Q: The target is an Antitoxin Xre/MbcA/ParS-like toxin-binding domain-containing protein from Oceanithermus, with this sequence: MLTPVKELRSKRGRYDTRRIADYLGIPLKQVAEATRVSRQLLYQHPDAPKAQARAAAIERIIADLQTLYGSPEAVRAWMKTPAPVFGDQTAWEMIRLEPQGLEAVEAYVENLKEGNP

The starting design is a 64-residue minibinder: SLEEIREVLRQVRPLARAAFEAVERRAREEGDGEDGREEYRERKRWARSFVARVAKRQLARALA

Backbone model:
């Protein structure tokens, strides 16, 4: 069972893309790319409904990585370090730029957590 | 060498598994409508193409 990462939620309990950006140490522009919404929408409404499905998936990846590695610093490094398994892309590049990259990273991390290499 | 090729395939397998698992999970959520079947085909094409790109890159590194 995944432990919720409450610092990523807005006051209304929805996922907050600004908090995701702050957690990962990345520009909000890149979170907009990852959630497939405009940067302008996220500046005005960080918990916009249009971003929720993909923001929730990103939160699940973060929660799984925290389970595996135990610190926000390690999670951030993992997300931003190029990996041979991703063809020398980072996981964050996969999430942002590959059509089904978010889903693939989510499944990959879930498999790591379950001991399925 | 054959050993290097086997190692690349072993490294790529976890990604291949994850990519296709993601495709099948999404198909279960979307159902069998006309739009769902076309989306499923597109996602599978992406998964095959992406895994091939990664394998090709890692083979090039291993054989360089």
């Amino acid at each position: 069972m995944l432990t919720p990462v409450k610092e990523l939620r807005s006051k209304r309990g929805r996922y907050d893309t600004r908090r995701i950006a702050d957690y990962l140490g990345i520009p909000l522009k890149q979170v907009a790319e990852a959630t497939r919404v405009s940067r302008q929408l996220l500046y005005q409404h960080p918990d916009a409904p249009k971003a929720q499905a993909r923001a929730a998936a990103i939160e699940r990846i973060i929660a799984d990585l925290q389970t595996l590695y135990g610190s926000p610093e390690a999670v951030r490094a993992w997300m931003k370090t190029p990996a041979p398994v991703f063809g020398d892309q980072t996981a964050w590049e996969m999430i942002r730029l590959e059509p089904q990259g978010l889903e693939a990273v989510e499944a990959y991390v879930e498999n790591l957590k379950e001991g399925n290499p | 060498s054959l050993e290097e090729i086997r190692e690349v395939l072993r490294q790529v397998r976890p990604l291949a598994r994850a990519a296709f698992e993601a495709v099948e999970r999404r198909a279960r959520e979307e159902g069998d409508g006309e739009d769902g079947r076309e989306e499923y085909r597109e996602r599978k094409r992406w998964a095959r193409s992406f895994v091939a790109r990664v394998a090709k890159r890692q083979l090039a590194r291993a054989l360089a």

How does it sit on the target?

A: All the structures and binding outcomes here are computed, not measured. Two binder helices lie against the target. On helix 1, Pro14, Leu15 and Ala18 cover a hydrophobic patch around target Val85, Phe86 and Tyr108, while Arg25 and Arg26 pair with glutamates. On helix 2, Trp46 and Phe50 rest near target Glu98, and Arg53, Arg57 and Arg61 reach acidic loop residues. Every residue numbered 84 or higher belongs to the target.

Q: Binder Arg57 forms a salt bridge with target Asp88 and a hydrogen bond to the Gly87 backbone. How would binding shift with Arg57 to Glu?

A: It is predicted to weaken greatly, so the starting design remains the running best. The variant has no reliable placement on the target. Like charges at Asp88 might contribute in this design, but there are no contacts to confirm that.

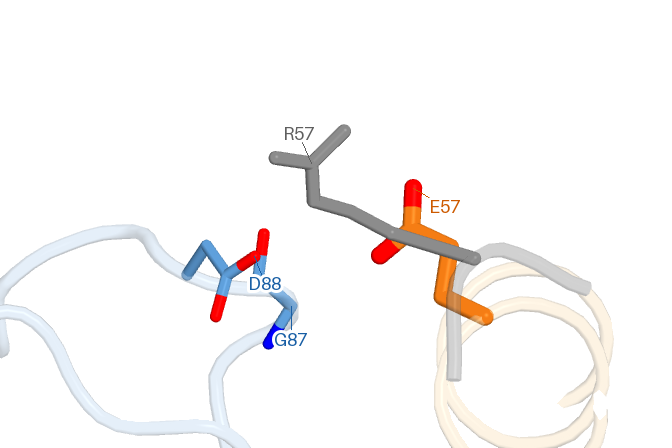
Arg57 to Glu beside target Gly87 and Asp88, with the old side chain gray, the new one orange and target residues blue. Here and below, any dashes link polar atoms that lie close in one sampled model; only those that persist from model to model count as bonds in the text.

Q: Glu21, on helix 1, hydrogen bonds to target Asn111. How does Glu21 to Gln affect the thermodynamic favourability of binding?

A: Predicted favourability goes up, and this variant becomes the running best. Gln21 makes the same hydrogen bond, so the contacts don't explain the gain. Possibly it helps to shed a negative charge facing an acidic target helix while keeping that bond.

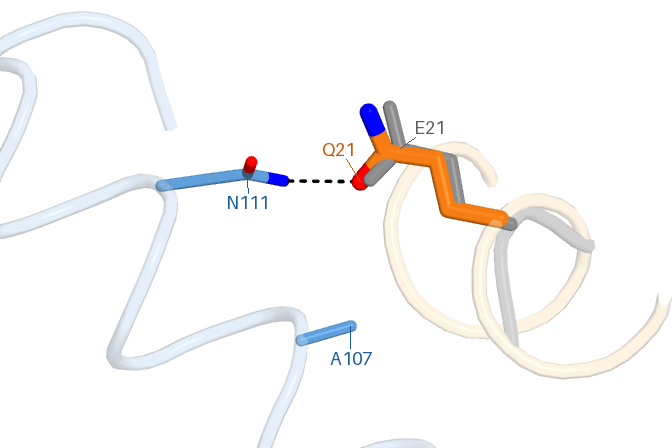
Glu21 to Gln, with target Ala107 and Asn111.

Q: Arg25 pairs with target Glu110, and Trp46 lies along Glu98, Pro99 and Gln100, hydrogen bonding to Glu98. Is Arg25 to Tyr with Trp46 to Phe an upgrade?

A: No, a large predicted downgrade. No convincing complex emerges. Tyrosine lacks the positive charge and phenylalanine lacks the indole's hydrogen bond donor, so either loss could be responsible.

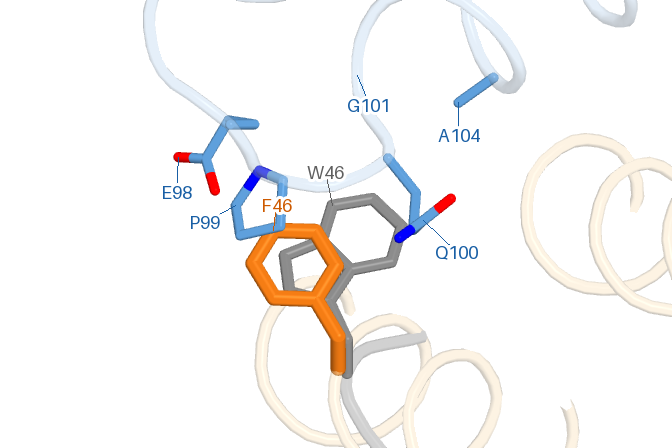
Trp46 to Phe, overlaid on the earlier pose near target Glu98, Pro99 and Gln100.

Q: Leu15 rests against target Val85 and Phe86, while Ala60, on helix 2, makes no lasting contact. How would binding shift with Leu15 to Ala and Ala60 to Ser?

A: It is predicted to strengthen, and both mutations join Gln21 in the running best. Ala15 touches only Val85, and Ser60 stays off the interface. Some packing is lost elsewhere, but binder Pro14 now reaches Val85 and Arg17 hydrogen bonds to Asn111. A smaller residue at 15 may let helix 1 settle differently, though the two mutations' effects can't be separated.

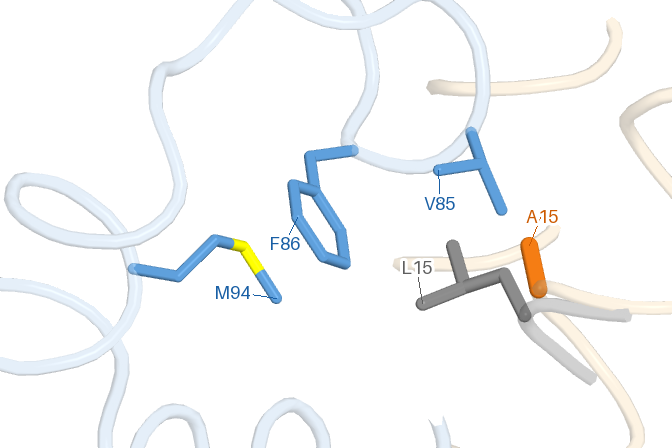
Leu15 to Ala, with target Val85, Phe86 and Met94.

Q: On helix 2, Arg43 touches target Gln100, and Arg57 lies against Gly87 and pairs with Asp88. What do Arg43 to Asn and Arg57 to Glu do to the favourability of binding?

A: It is essentially unaffected in the prediction, and neither is kept. Asn43 still touches Gln100. Glu57 stays against Gly87 despite the like charge of Asp88, while Arg26 loses its salt bridge to Glu103. The contacts don't reveal why Glu57 is tolerated this time.

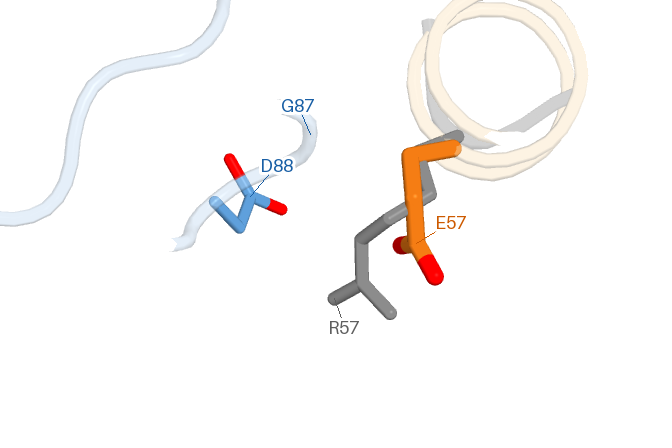
Arg57 to Glu, with target Gly87 and Asp88.

Q: Arg26 pairs with target Glu103, and Phe50 sits against Phe86 and Met94. Is Arg26 to Gly with Phe50 to Gln an upgrade?

A: No, it is modelled as a severe downgrade, with no dependable binding position. Glycine may loosen helix 1, and polar glutamine may suit the hydrophobic patch poorly. Either could be the cause.

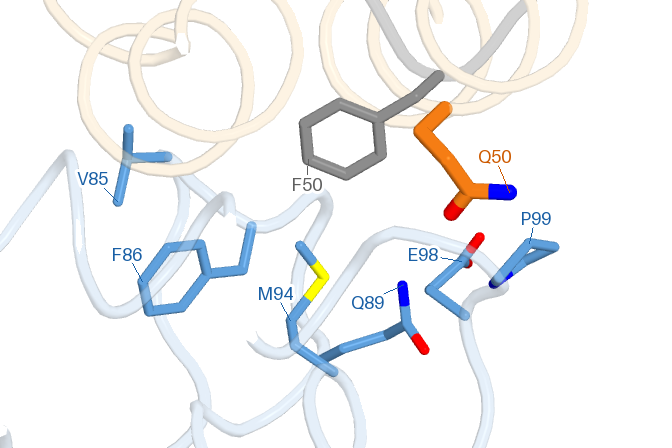
Phe50 to Gln, overlaid on the earlier pose near target Phe86 and Met94.

Q: Arg53 forms a salt bridge with target Glu98, and Arg61 with Asp88. How would binding respond to Arg53 to His plus Arg61 to Ala?

A: It is expected to weaken sharply. The binder's placement becomes uncertain, plausibly because alanine and a mostly neutral histidine can't replace the charges pairing helix 2 with the target's loops.

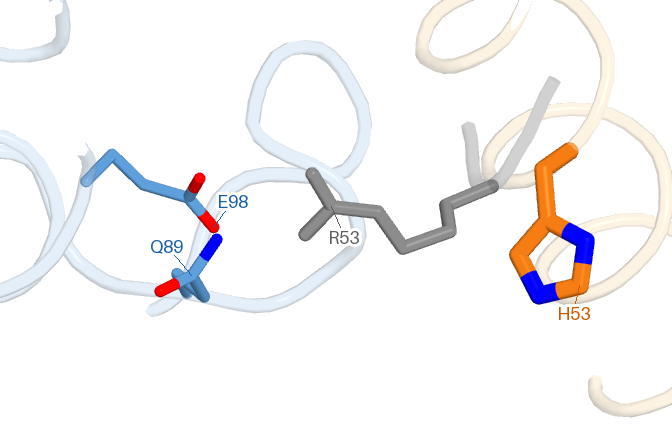
Arg53 to His, overlaid on the earlier pose near target Gln89 and Glu98.

Q: Arg17, on helix 1, hydrogen bonds to target Asn111 and the Asn116 backbone. How is favourability affected by Arg17 to Pro, together with Arg53 to Asn opposite Glu98?

A: Computed favourability drops a long way, and no trustworthy complex appears. Proline could distort the helix and can't donate those hydrogen bonds, while asparagine can't form the salt bridge. Their separate costs are unclear.

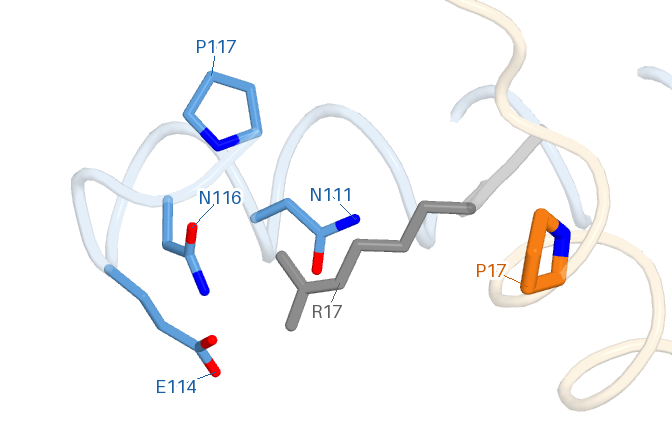
Arg17 to Pro, overlaid on the earlier pose near target Asn111 and Asn116.

Q: In the running best, Arg57 still meets target Gly87 and Asp88. Is Arg57 to Glu alone an upgrade here?

A: No, more of a predicted sidegrade, so arginine stays. Glu57 touches Gly87 close to Asp88, while binder Ala18 gains contact with Ala107, and Val54 with Val85. This mutation is very costly in the starting design, so the mutations carried forward may have made this salt bridge less necessary.

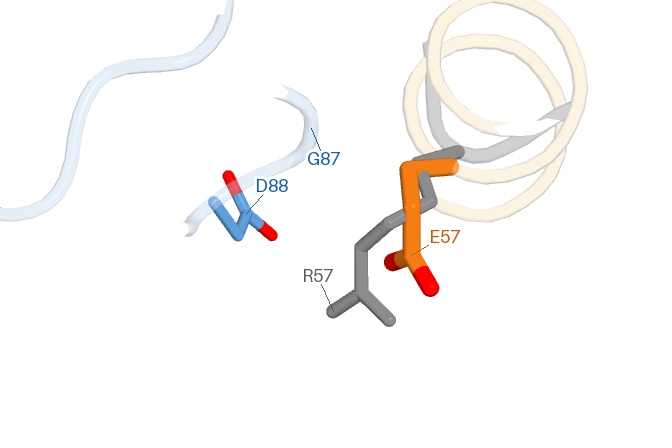
Arg57 to Glu, next to target Gly87 and Asp88.

Q: Take Arg17, bonded to target Asn111 and Asn116, and Arg57, paired with Asp88. How would binding shift with Arg17 to Phe and Arg57 to Lys?

A: The prediction is much weaker binding, without a settled arrangement. Phenylalanine can't make arginine's hydrogen bonds, and lysine keeps the charge but has less reach. This variant alone can't apportion the loss.

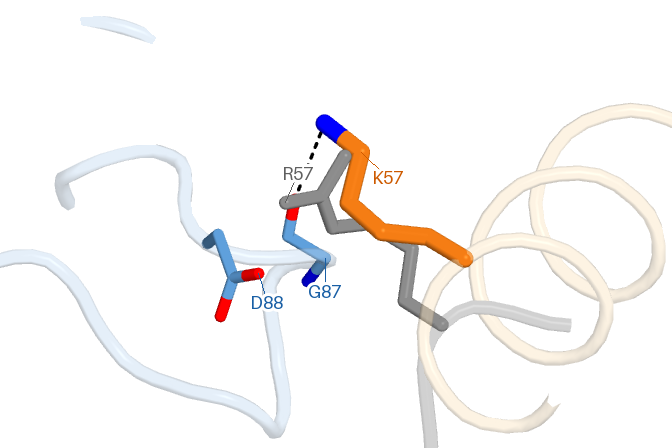
Arg57 to Lys, with target Gly87 and Asp88.

Q: Gln21 lies against target Ala107 and hydrogen bonds to Asn111. Does binding become more or less favourable with Gln21 to Leu?

A: Less favourable, by prediction. Leu21 only grazes Ala107, its bond to Asn111 is gone, and Arg17 loses the Asn116 backbone. Considered alongside glutamate, this suggests the position suits a side chain that is both neutral and able to hydrogen bond.

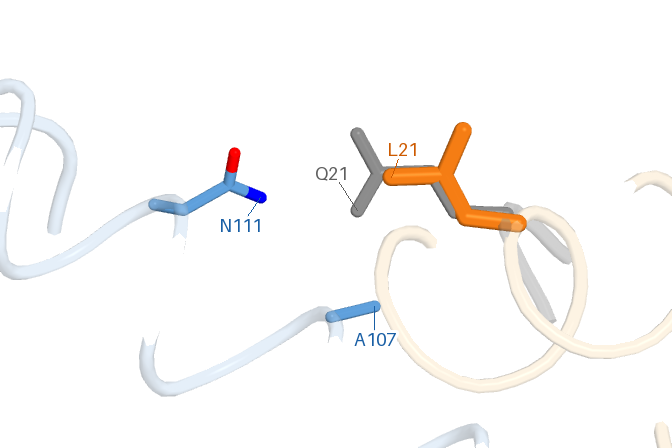
Gln21 to Leu, with target Ala107 and Asn111.

Q: Arg53 pairs with target Glu98. Is Arg53 to Phe an upgrade?

A: No, a major downgrade in the prediction. The binder can't be placed with any certainty. This mutation isolates position 53, and every variant replacing that arginine fares very badly, so its salt bridge is probably an anchor.

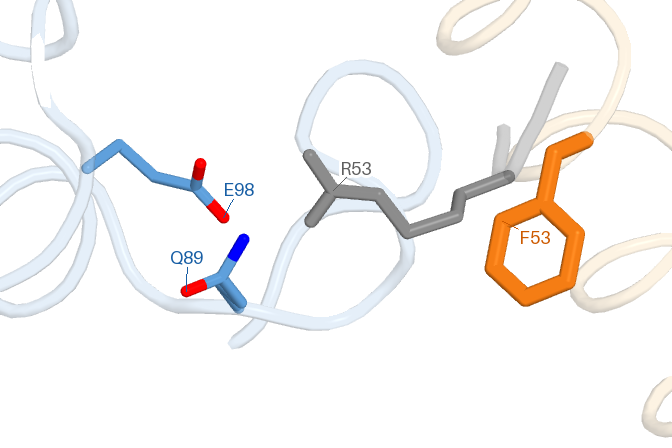
Arg53 to Phe, overlaid on the earlier pose near target Gln89 and Glu98.

Q: Back at the contact with target Gly87 and Asp88, how would binding change with Arg57 to Trp?

A: It is predicted to weaken. Trp57 touches both residues without a salt bridge. Binder Gln58 gains a bond to the Pro84 backbone, but Arg61 loses its pairing with Asp88 and Arg17 its bond to Asn111. Since the running best tolerates glutamate here, bulk is a likelier problem than lost charge.

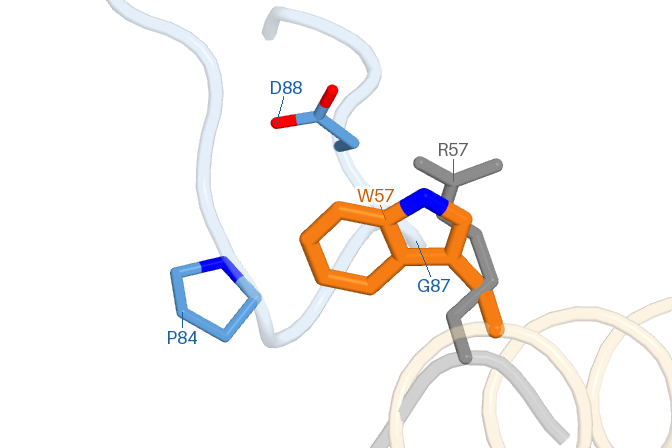
Arg57 to Trp, with target Pro84, Gly87 and Asp88.

Q: Arg26 lies against target Glu103 in a salt bridge. How does Arg26 to Gln affect thermodynamic favourability?

A: As computed, it hardly moves, and the running best stands. Gln26 just brushes Gln100 and Glu103, while Val54 picks up Val85. That salt bridge seems dispensable, perhaps because water competes well for its charges.

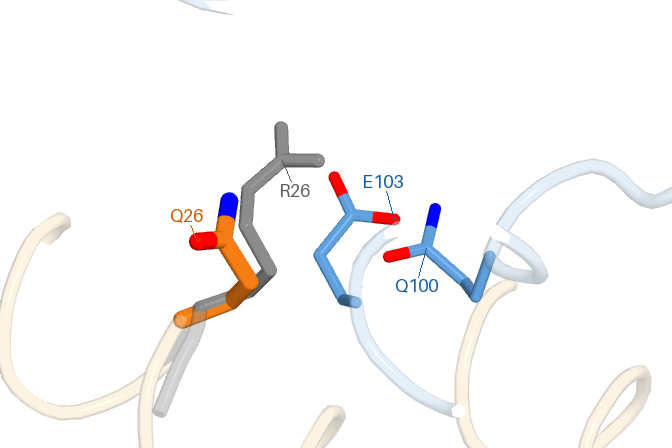
Arg26 to Gln, with target Gln100 and Glu103.

Q: Arg25 pairs with target Glu110, and Phe50 covers Phe86 and Met94. Is Arg25 to Ile with Phe50 to Pro an upgrade?

A: No, a steep predicted downgrade, with no credible docking. The variant gives up a salt bridge and an aromatic contact, and proline may kink helix 2. Any of these could matter.

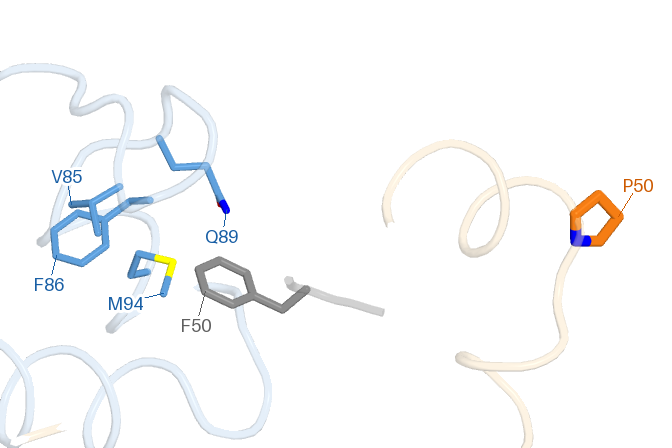
Phe50 to Pro, overlaid on the earlier pose near target Phe86 and Met94.

Q: Arg17 reaches both target Asn111 and the Asn116 backbone. How would binding shift with Arg17 to Gln?

A: It is expected to weaken. Gln17 only skims Asn111, Asn116 and Pro117, making neither hydrogen bond. Polarity alone seems insufficient without arginine's length or charge.

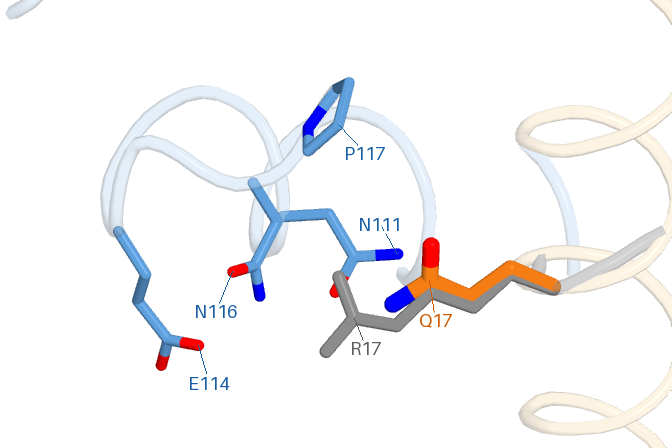
Arg17 to Gln, with target Asn111, Glu114, Asn116 and Pro117.

Q: With the same hydrogen bonds as the starting point, what does Arg17 to Phe alone do to favourability?

A: It goes down in the prediction. Phe17 leans on Asn111 without bonding, and Gln21 loses its own bond there, so a ring apparently can't stand in for these polar contacts. The drop is smaller than with Lys57 alongside, suggesting that lysine adds to that variant's loss.

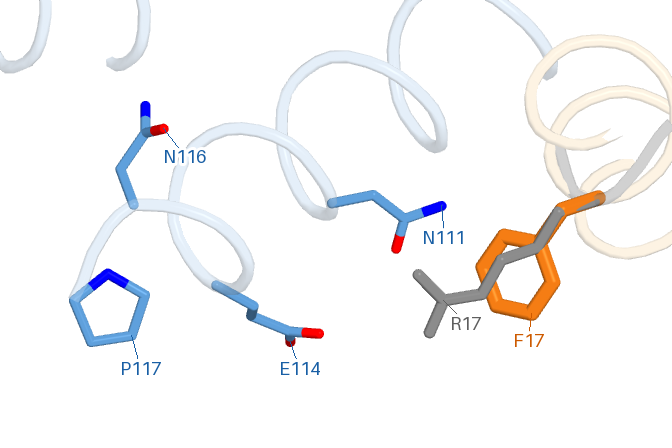
Arg17 to Phe, with target Asn111, Glu114, Asn116 and Pro117.

Q: Still facing target Asn111 and Asn116, is Arg17 to Lys an upgrade?

A: No, it is modelled as a sidegrade and isn't carried forward. Lys17 touches Asn111 without a hydrogen bond but keeps the bond to the Asn116 backbone. A long, positive donor reaching that backbone may be what counts.

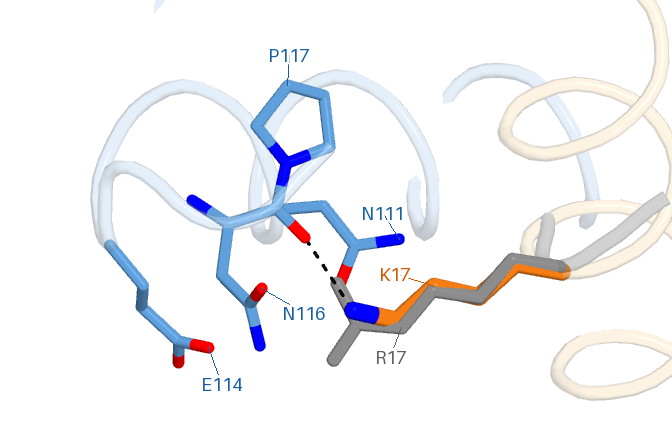
Arg17 to Lys, with target Asn111, Glu114, Asn116 and Pro117.

Q: Ala15 rests on target Val85. How would binding shift with Ala15 to Gly?

A: It is predicted to stay about level, so alanine remains. Gly15 scarcely reaches Val85, Arg17 lets go of Asn111, and Val54 replaces Phe50 against Phe86. New contacts from Ala18 to Ala107 and from Phe50 to Glu98 may offset the losses.

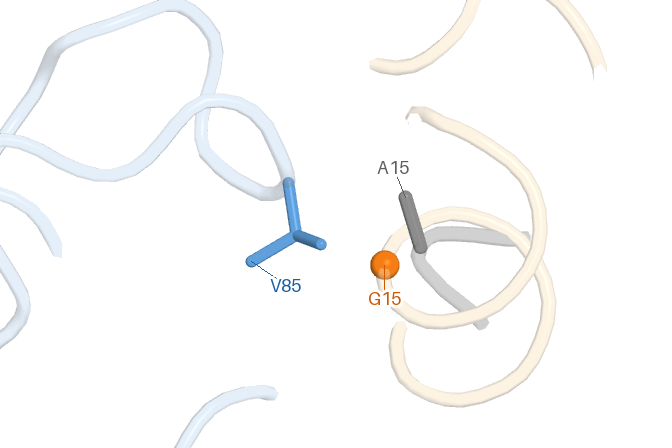
Ala15 to Gly, with target Val85.

Q: Which design is best overall?

A: The one carrying Leu15 to Ala, Glu21 to Gln and Ala60 to Ser. It is predicted to bind far better than the start, with a confidently modelled interface: SLEEIREVLRQVRPAARAAFQAVERRAREEGDGEDGREEYRERKRWARSFVARVAKRQLSRALA

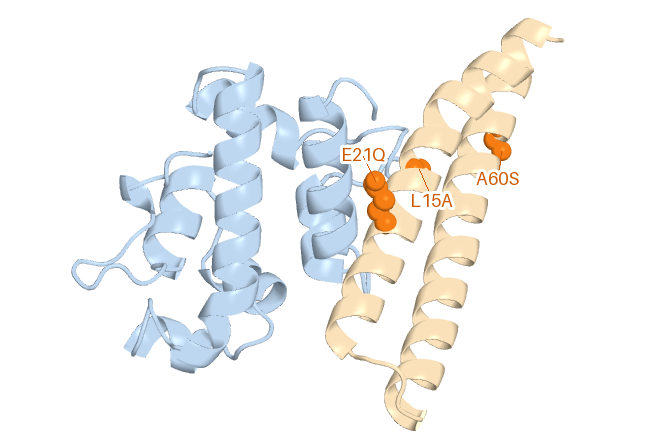
The final complex, with the target pale blue, the binder pale orange and side chains that differ from the start as orange spheres.

Q: What does this target want from a binder?

A: The predictions most clearly favour arginine at binder position 53 for target Glu98, arginine or lysine at 17 for the Asn116 backbone, and a neutral amide at 21 for Asn111. A small residue at 15 appears to suit Val85, although that gain comes together with Ser60. They also favour keeping Arg25 by Glu110, Trp46 along the Glu98 loop, Phe50 on Phe86 and Met94, and Arg61 by Asp88, but that evidence comes only from paired mutations.

The salt bridges aren't equally valuable. In the final design, position 26 accepts glutamine and 57 accepts glutamate, even with asparagine at 43. The predictions disfavour hydrophobic replacements at 17, 21 and 53, a shorter neutral residue at 17, a bulky ring at 57, and probably proline within either helix.